Redesigning a minibinder for a Leptospiraceae LEA protein

The target is an LEA type 2 family protein from a Leptospiraceae bacterium.

Target sequence: MTRRSAQILICLALLGSVSCAIRQARENLRNCEFDLEGLQLLGYSLSAVQLQVNVGIRNPNESEVVLDRMDFKVFAEGDEIGTGQNEGRTEIAPGQRAVVPLRVNATLGALGTALFRSLTAGGAIQLRVEGTAYIETILGELPVPFTIEEEALPKS

Starting binder: QEGFDPDKYYRENPEKVEEFGREVIEAAFEVGEEEFRDRIYELARKYGMEDFAEELAKAYMLLFKLKEQSQ

The predicted pose of the binder on its target:
Amino acid sequence: MTRRSAQILICLALLGSVSCAIRQARENLRNCEFDLEGLQLLGYSLSAVQLQVNVGIRNPNESEVVLDRMDFKVFAEGDEIGTGQNEGRTEIAPGQRAVVPLRVNATLGALGTALFRSLTAGGAIQLRVEGTAYIETILGELPVPFTIEEEALPKS
Amino acid sequence: QEGFDPDKYYRENPEKVEEFGREVIEAAFEVGEEEFRDRIYELARKYGMEDFAEELAKAYMLLFKLKEQSQ
């Protein structure tokens, strides 16, 4: 094997390893189980309501999942009520679960409308969170789109 | 009253529902729990929703529980 042939093979191996690692990181996030643990009103400022949506994330993978940050939109009863971001880095060990608090800035009208519409479902609010999770890889942050759909504040 | 369809009402009256909801949320931060129920009834009357005021009050009283839990 010549020196040039060895250099080419090493470069191809490195490129293949990086592609596999990125694909694995994306699959690891897609394997995670997301749920909504709760919703809290944090405050009212100007014409916006500050909410906290607590999202549970279970990592069933055999390797760690590291979320560097997230950005997202929140929909209630099918309408966008607000947006937000989480800059808190979250490490989720293999087989473990973490709770990630998502801060949301919503409009008063959007929240009020969602509560009005929740009467159709007996007061349970149909929530959908759509966004991008940025997971840590050897090449930096990998953007991975995600969607969570669950009822919040269900009737007991 | 069993025929009340909030989604249909919203579809037919989107601006009214939005403004009603905004005012109710503002009231939740302006008044205490005892006054809030009365304000919901007043706002329901203002927007022509008095026939559904009890159901509306039940839904929006949850705001106070969510607000208390944030403490």

All structures and effects on binding described here come from a prediction model, not from measurements at the bench.

What does Tyr60→Phe/Leu63→Tyr do to the starting binder? The pair is expected to hurt. Both positions lie in the binder's fourth helix. Tyr60 hydrogen-bonds to the backbone of the target's Gly112 and Phe116, whereas Phe, lacking the hydroxyl, keeps only nonpolar contacts with Leu115 and Phe116. Tyr63 meets the target's Leu115 just as Leu did. Either the missing hydroxyl or the bulkier ring at 63 could be responsible, and the starting design remains the running best.

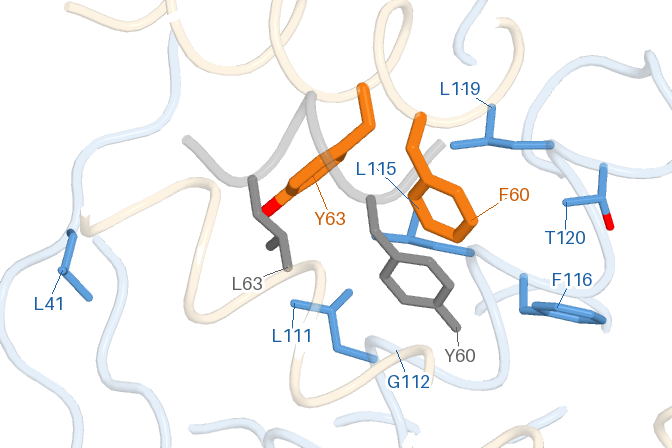
Tyr60→Phe/Leu63→Tyr near the target's Gly112, Leu115 and Phe116, with old side chains gray, new ones orange and target residues blue. Throughout, dashed lines are the polar contacts of just the one model drawn; some don't hold up in repeat predictions, and the text doesn't count them.

How about Glu26→Leu/Tyr60→Ile? This variant is predicted to be harmful and is dropped. In the binder's second helix, Leu26 trades the target's Leu108 for Tyr44. Ile60 loses the tyrosine's hydrogen bonds and only grazes the target's Leu115, and the binder settles differently. A short, branched side chain may be unable to span the gap that the ring filled.

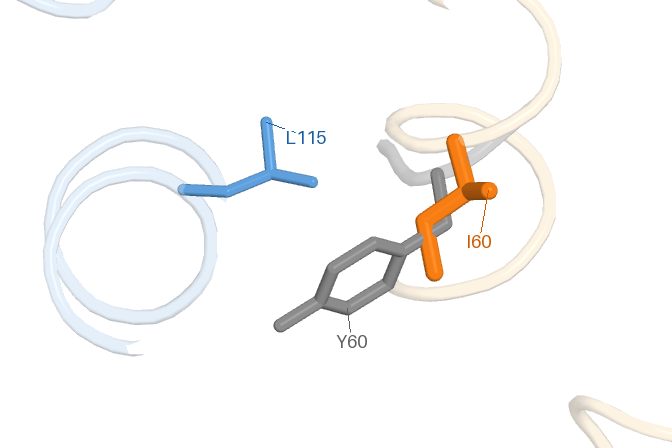
Tyr60→Ile beside the target's Leu115, with the old binder superimposed on the new pose.

What if Tyr60→Phe is paired with Leu66→Ser? The swaps are predicted to be tolerated, with no real gain, so the running best stays. Phe60 holds only the target's Leu115, and little Ser66 gives up leucine's snug contact with Leu39 and Leu41 on a target strand. The contacts don't explain why these losses cost so little, but the result cautions against blaming the first variant on the hydroxyl alone.

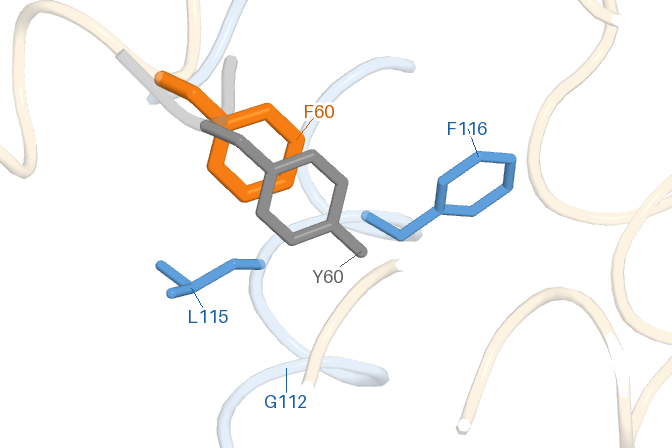
Tyr60→Phe with the target's Gly112, Leu115 and Phe116.

Where does Asp7→Glu/Leu62→Asn lead? It is expected to enhance affinity, and both swaps enter the running best. In the binder's first helix, Glu7 keeps the salt bridge to the target's Arg117 and adds a backbone hydrogen bond with Thr120. Position 62 has no steady contact before or after. The binder also repositions, bringing its Ile25 against the target's Leu115 and its Phe29 against Leu42. Glutamate's extra reach may permit this fit, though neither swap is tested alone.

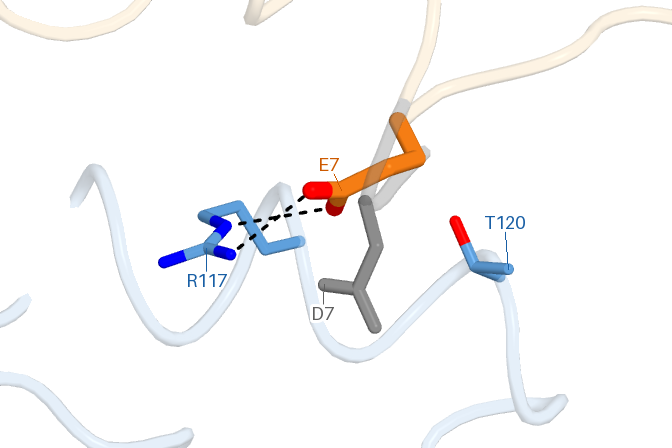
Asp7→Glu next to the target's Arg117 and Thr120.

What comes of Phe20→Tyr/Tyr60→Arg? The combination is predicted to be very damaging and is discarded. Tyr20 keeps the contact with the target's Phe116, but Arg60 abandons Leu119, where the tyrosine now rests, and merely brushes Gly123 as the binder moves. A charged side chain is probably a poor match for this greasy stretch of target helix.

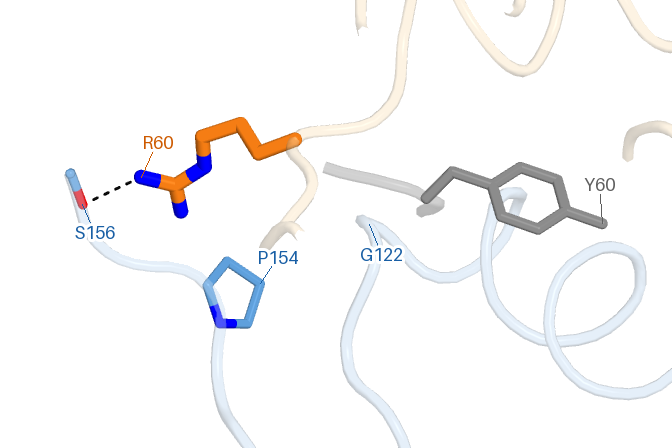
Tyr60→Arg with the target's Gly122, Pro154 and Ser156, the old binder overlaid on the new pose.

And Glu7→Arg/Arg22→Asn? These swaps are expected to reduce affinity, so neither is kept. Arg7 touches the target's Thr120 but loses the salt bridge, offering a positive charge where Arg117 would favor a negative one. Asn22 stays against the target's Leu108 and gains a hydrogen bond to the backbone of Gly109. The binder shifts, and the new bond apparently cannot make up for what is lost.

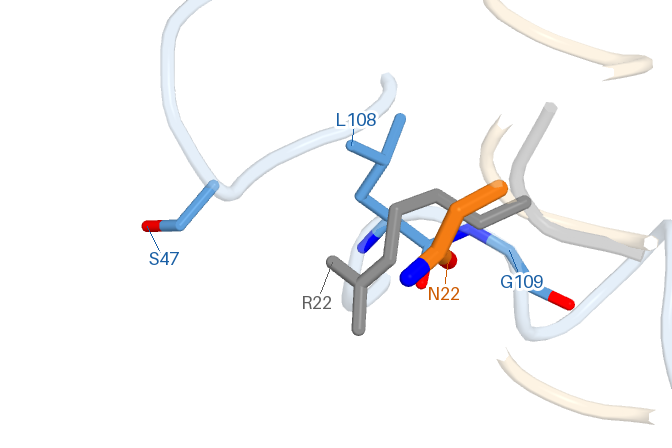
Arg22→Asn among the target's Ser47, Leu108 and Gly109.

What happens with Phe4→Leu/Leu56→Ala? The change is predicted to be helpful, and this variant becomes the running best. Position 4, in the binder's opening loop, lets go of the target's Phe116, while position 56 has only glancing contact either way. The gains come elsewhere: the binder's Tyr10 and Phe52 now meet Phe116, and its Tyr60 hydrogen-bonds to the backbone of Leu115. Smaller side chains may leave room for these rings to close in.

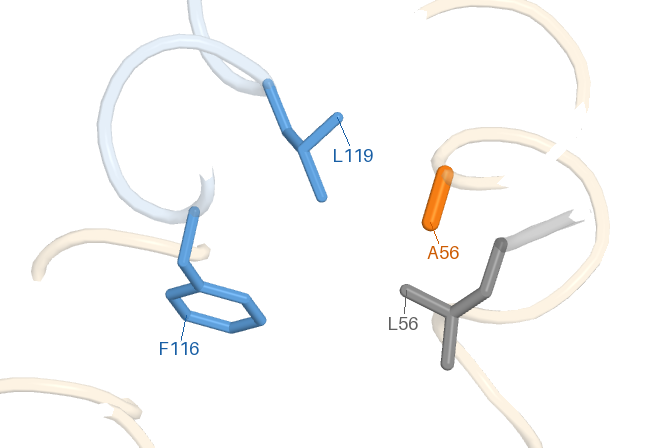
Leu56→Ala near the target's Phe116 and Leu119.

How does Glu30→Thr/Ser70→Thr fare? It is predicted to be harmless but no better, and the running best is unchanged. Thr30 replaces a hydrogen bond to the target's Tyr44 with simple contact. Thr70, near the binder's end, loses both serine's hydrogen bond to the backbone of the target's Leu41 and its contact with Leu42. Neither bond seems essential, perhaps because water competes well at the edge of an interface.

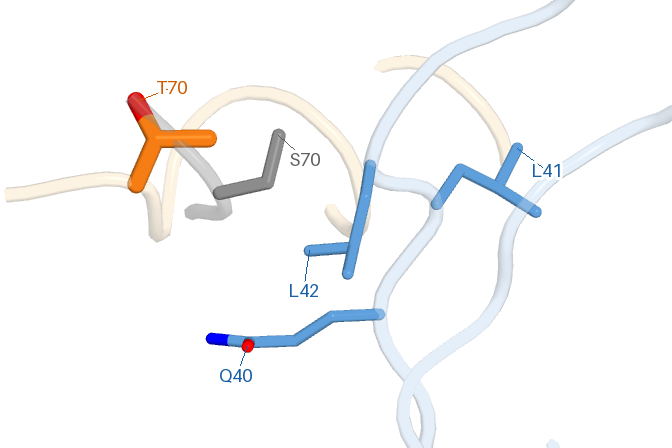
Ser70→Thr alongside the target's Gln40, Leu41 and Leu42.

What about Phe29→Leu/Glu30→Tyr? This pair is expected to hurt badly and goes no further. The binder's Phe29 covers the target strand from Leu41 through Tyr44; Leu keeps most of that but misses Leu42. Tyr30 loses the bond to Tyr44 and finds no lasting partner. The binder moves, and its Tyr10 leaves the target's Phe116 and Arg117. Since the previous variant gave up the same bond cheaply, the smaller side chain at 29 or the added bulk at 30 is the likelier cause.

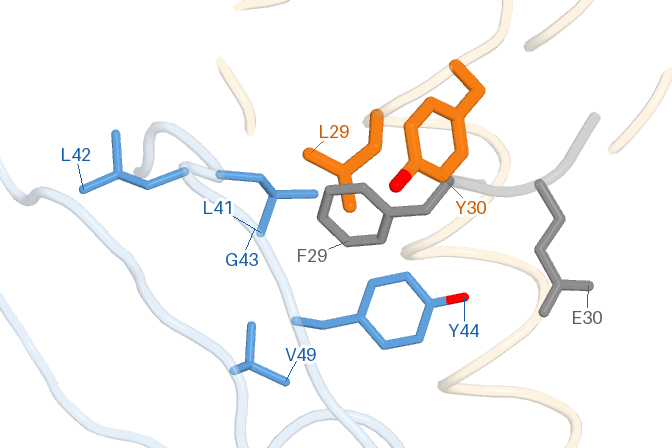
Phe29→Leu/Glu30→Tyr facing the target's Leu41 to Tyr44 and Val49.

What is the effect of Lys67→Arg/Ser70→Leu? It is predicted to be harmful and is set aside. Arg67 skims the target's Leu41 as Lys did, and Leu70 exchanges the backbone hydrogen bond for nonpolar contact with Leu41 and Leu42. Farther along the same helix, the binder's Tyr60 loses its bond to the target's Leu115 and its contact with Leu119. Thr70 did without the serine's bond too, so extra bulk nudging the helix is a more plausible explanation.

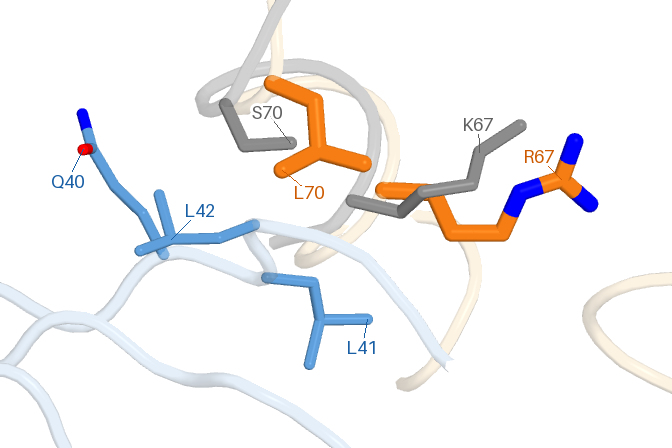
Lys67→Arg/Ser70→Leu beside the target's Gln40, Leu41 and Leu42.

How does the binder respond to Glu55→Phe/Ala59→Leu? The variant is expected to reduce affinity sharply and is not kept. Both original residues touch the target only lightly. Phe55 now leans on the target's Leu119, and Leu59 reaches Ile125, Leu153 and Pro154. However, the binder's Tyr60 loses Leu119 and its bond to the backbone of Phe116, and its Glu30 parts from Tyr44. The larger side chains may prop the helix away from its established partners.

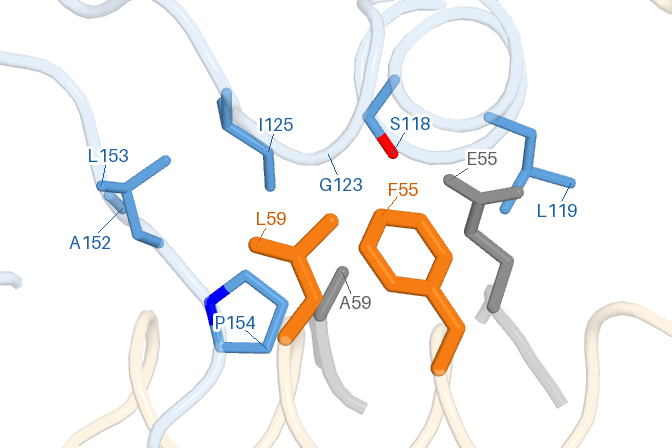
Glu55→Phe/Ala59→Leu near the target's Leu119, Ile125, Leu153 and Pro154, with the old binder laid over the new pose.

What follows from Phe29→Glu/Tyr60→Ile? The pair is predicted to be severely damaging, with no trustworthy placement of the binder, and is rejected. New contacts therefore can't be read. The swaps remove one ring from the target's Leu41 to Tyr44 strand and another from Leu115 and Leu119, plausibly weakening two anchors at once while bringing a charge to a largely nonpolar patch.

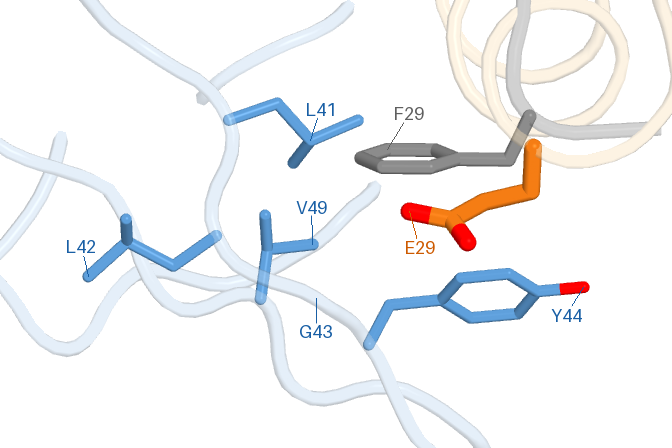
Phe29→Glu with the target's Leu41 to Tyr44 and Val49.

Where does Leu63→Pro/Leu66→Phe leave things? It is expected to hurt a great deal, so the running best stands. Pro63 loses leucine's contact with the target's Leu41. Phe66 keeps Leu39, adds Leu127 and Ala152, and forms a backbone hydrogen bond with Leu153 as the binder relocates. Proline cannot donate the backbone hydrogen bond a helix needs, so a distorted fourth helix may outweigh those gains.

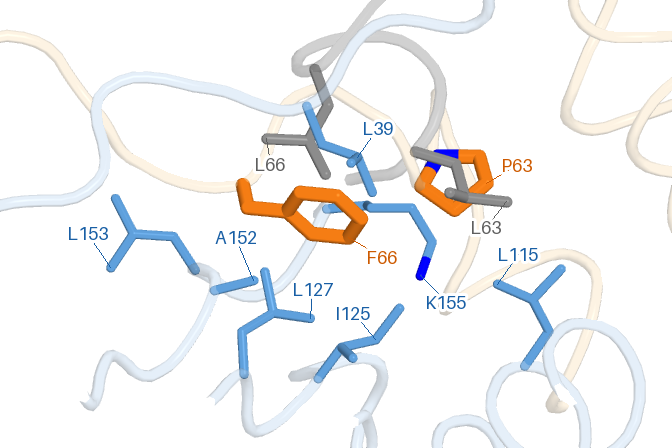
Leu63→Pro/Leu66→Phe near the target's Leu39, Leu127, Ala152 and Leu153, the old binder aligned to the new pose.

What does Glu18→Asn/Leu66→Met bring? It is predicted to be advantageous, and both swaps are carried into the running best. Asn18 sits against the target's Gly109 as Glu did, Met66 keeps Leu39 but releases Leu153, and the binder's Glu26 regains Leu108. Flexible methionine may fit the strand more comfortably, but these small contact changes don't clearly account for the improvement.

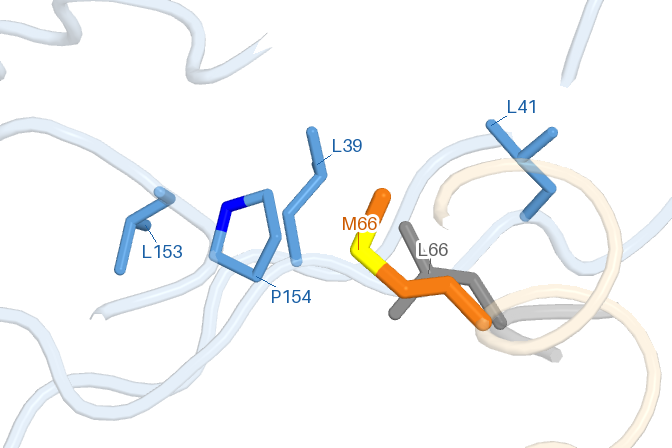
Leu66→Met with the target's Leu39, Leu41, Leu153 and Pro154.

How about Phe52→Asn/Met66→Ser? These swaps are expected to hurt and are left behind. Asn52 leaves the target's Phe116 to touch Leu119 and Gly122 and hydrogen-bond to the Leu119 backbone, while Ser66 loses Leu39. In the altered pose, the binder's Tyr10 loses the target's Thr113 and Arg117. Ser66 was tolerated in an earlier pairing, which points suspicion toward the missing ring at 52.

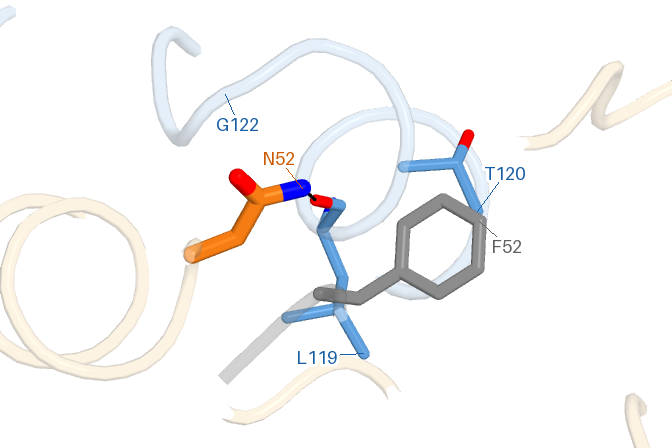
Phe52→Asn by the target's Leu119, Thr120 and Gly122, with the old binder superimposed on the new pose.

What do Gly21→Val/Ile25→Thr do together? They are predicted to be highly harmful and are not adopted. Val21 presses against the target's Gly112 and Thr113, which glycine only brushed. Thr25 retains Leu108 but loses isoleucine's contacts with Leu111 and Gly112, and the binder shifts. The binder's second helix runs close to the target helix here, so valine may act as a wedge while the smaller, polar threonine weakens the grip.

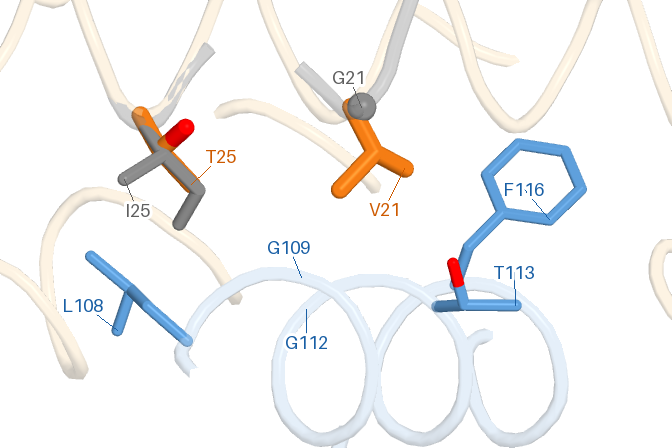
Gly21→Val/Ile25→Thr along the target's Leu108, Gly109, Gly112 and Thr113, the old binder overlaid on the new pose.

What is the result of Val17→Thr/Tyr60→Ile? The variant is expected to reduce affinity greatly and is dropped; the model cannot settle on a reliable complex. The binder's Val17 had rested on the target's Thr113 and Phe116, and its Tyr60 on Leu115 and Leu119. Threonine puts a hydroxyl in place of a methyl, which may be unwelcome there, but Ile60 has fared poorly in every pairing and could be enough by itself.

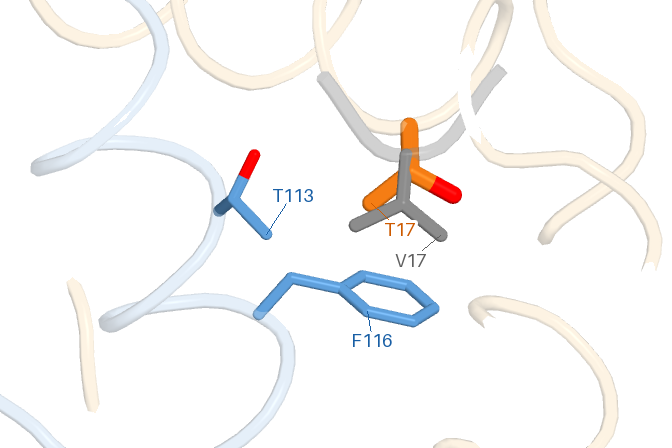
Val17→Thr near the target's Thr113 and Phe116.

And what of Phe20→Tyr/Phe52→Ser? The pair is predicted to be strongly damaging, leaving the running best in place. Tyr20 extends from the target's Phe116 to Leu115 and Leu119, while Ser52 leaves Phe116 for Leu119 and a hydrogen bond to its backbone. As the binder moves, its Pro6 loses Leu119 and its Tyr10 loses Arg117. The resemblance to the Asn52 variant suggests that Phe52 helps hold the arrangement, though Tyr20 may contribute to the harm.

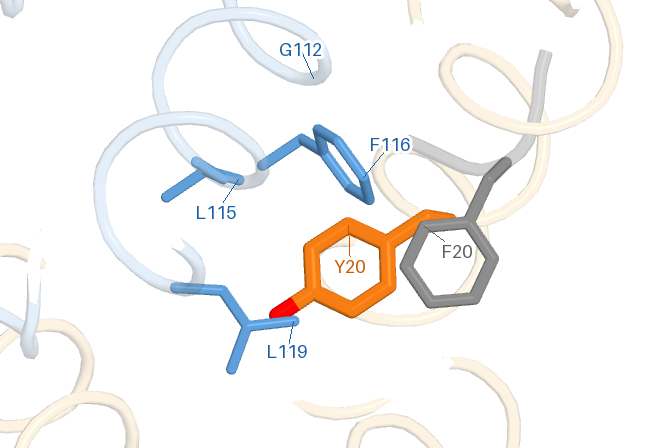
Phe20→Tyr with the target's Gly112, Leu115, Phe116 and Leu119.

The overall best design carries Phe4→Leu/Asp7→Glu/Glu18→Asn/Leu56→Ala/Leu62→Asn/Leu66→Met. It is predicted to bind far better than the starting binder, with a confidently modelled interface.

Final binder: QEGLDPEKYYRENPEKVNEFGREVIEAAFEVGEEEFRDRIYELARKYGMEDFAEEAAKAYMNLFKMKEQSQ

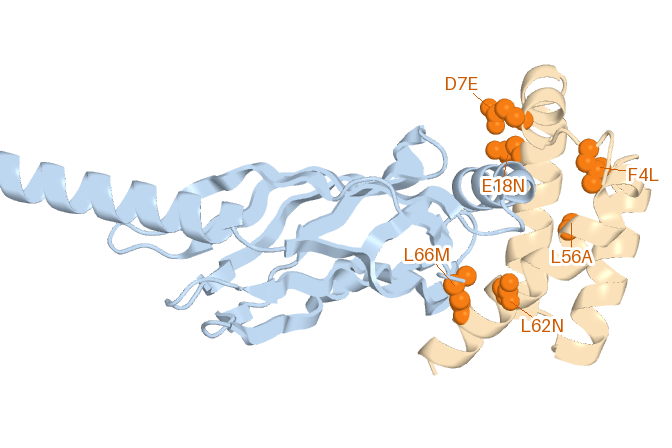
The whole final complex, with the target pale blue, the binder pale orange and side chains that differ from the start as orange spheres.

The predictions favor a binder that covers two mostly nonpolar parts of this target. The first is the target helix from Leu108 to Thr120. Its Phe116 is surrounded by the binder's Pro6, Tyr9, Tyr10, Val17, Phe20, Met49 and Phe52, so aromatic and other hydrophobic side chains suit that site. The binder's Ile25 covers the target's Leu108, Leu111 and Gly112, and an aromatic residue at 60, preferably Tyr, serves Leu115 and Leu119. An acidic residue at binder position 7 complements the target's Arg117.

The second is the target strand from Leu39 to Tyr44, where the models favor Phe at binder position 29, Leu at 63 and a flexible, nonpolar Met at 66. The hydrogen bonds from binder positions 30 and 70 appear dispensable.

Because every swap came with a partner, the warnings are inferences. The predictions argue against added bulk at binder positions 21, 55, 59 and 70, small polar residues at 25 and 52, Ile or Arg at 60, a positive charge at 7 and proline within the fourth helix. They favor keeping the existing hydrophobic contacts seated over gaining new contacts that displace them.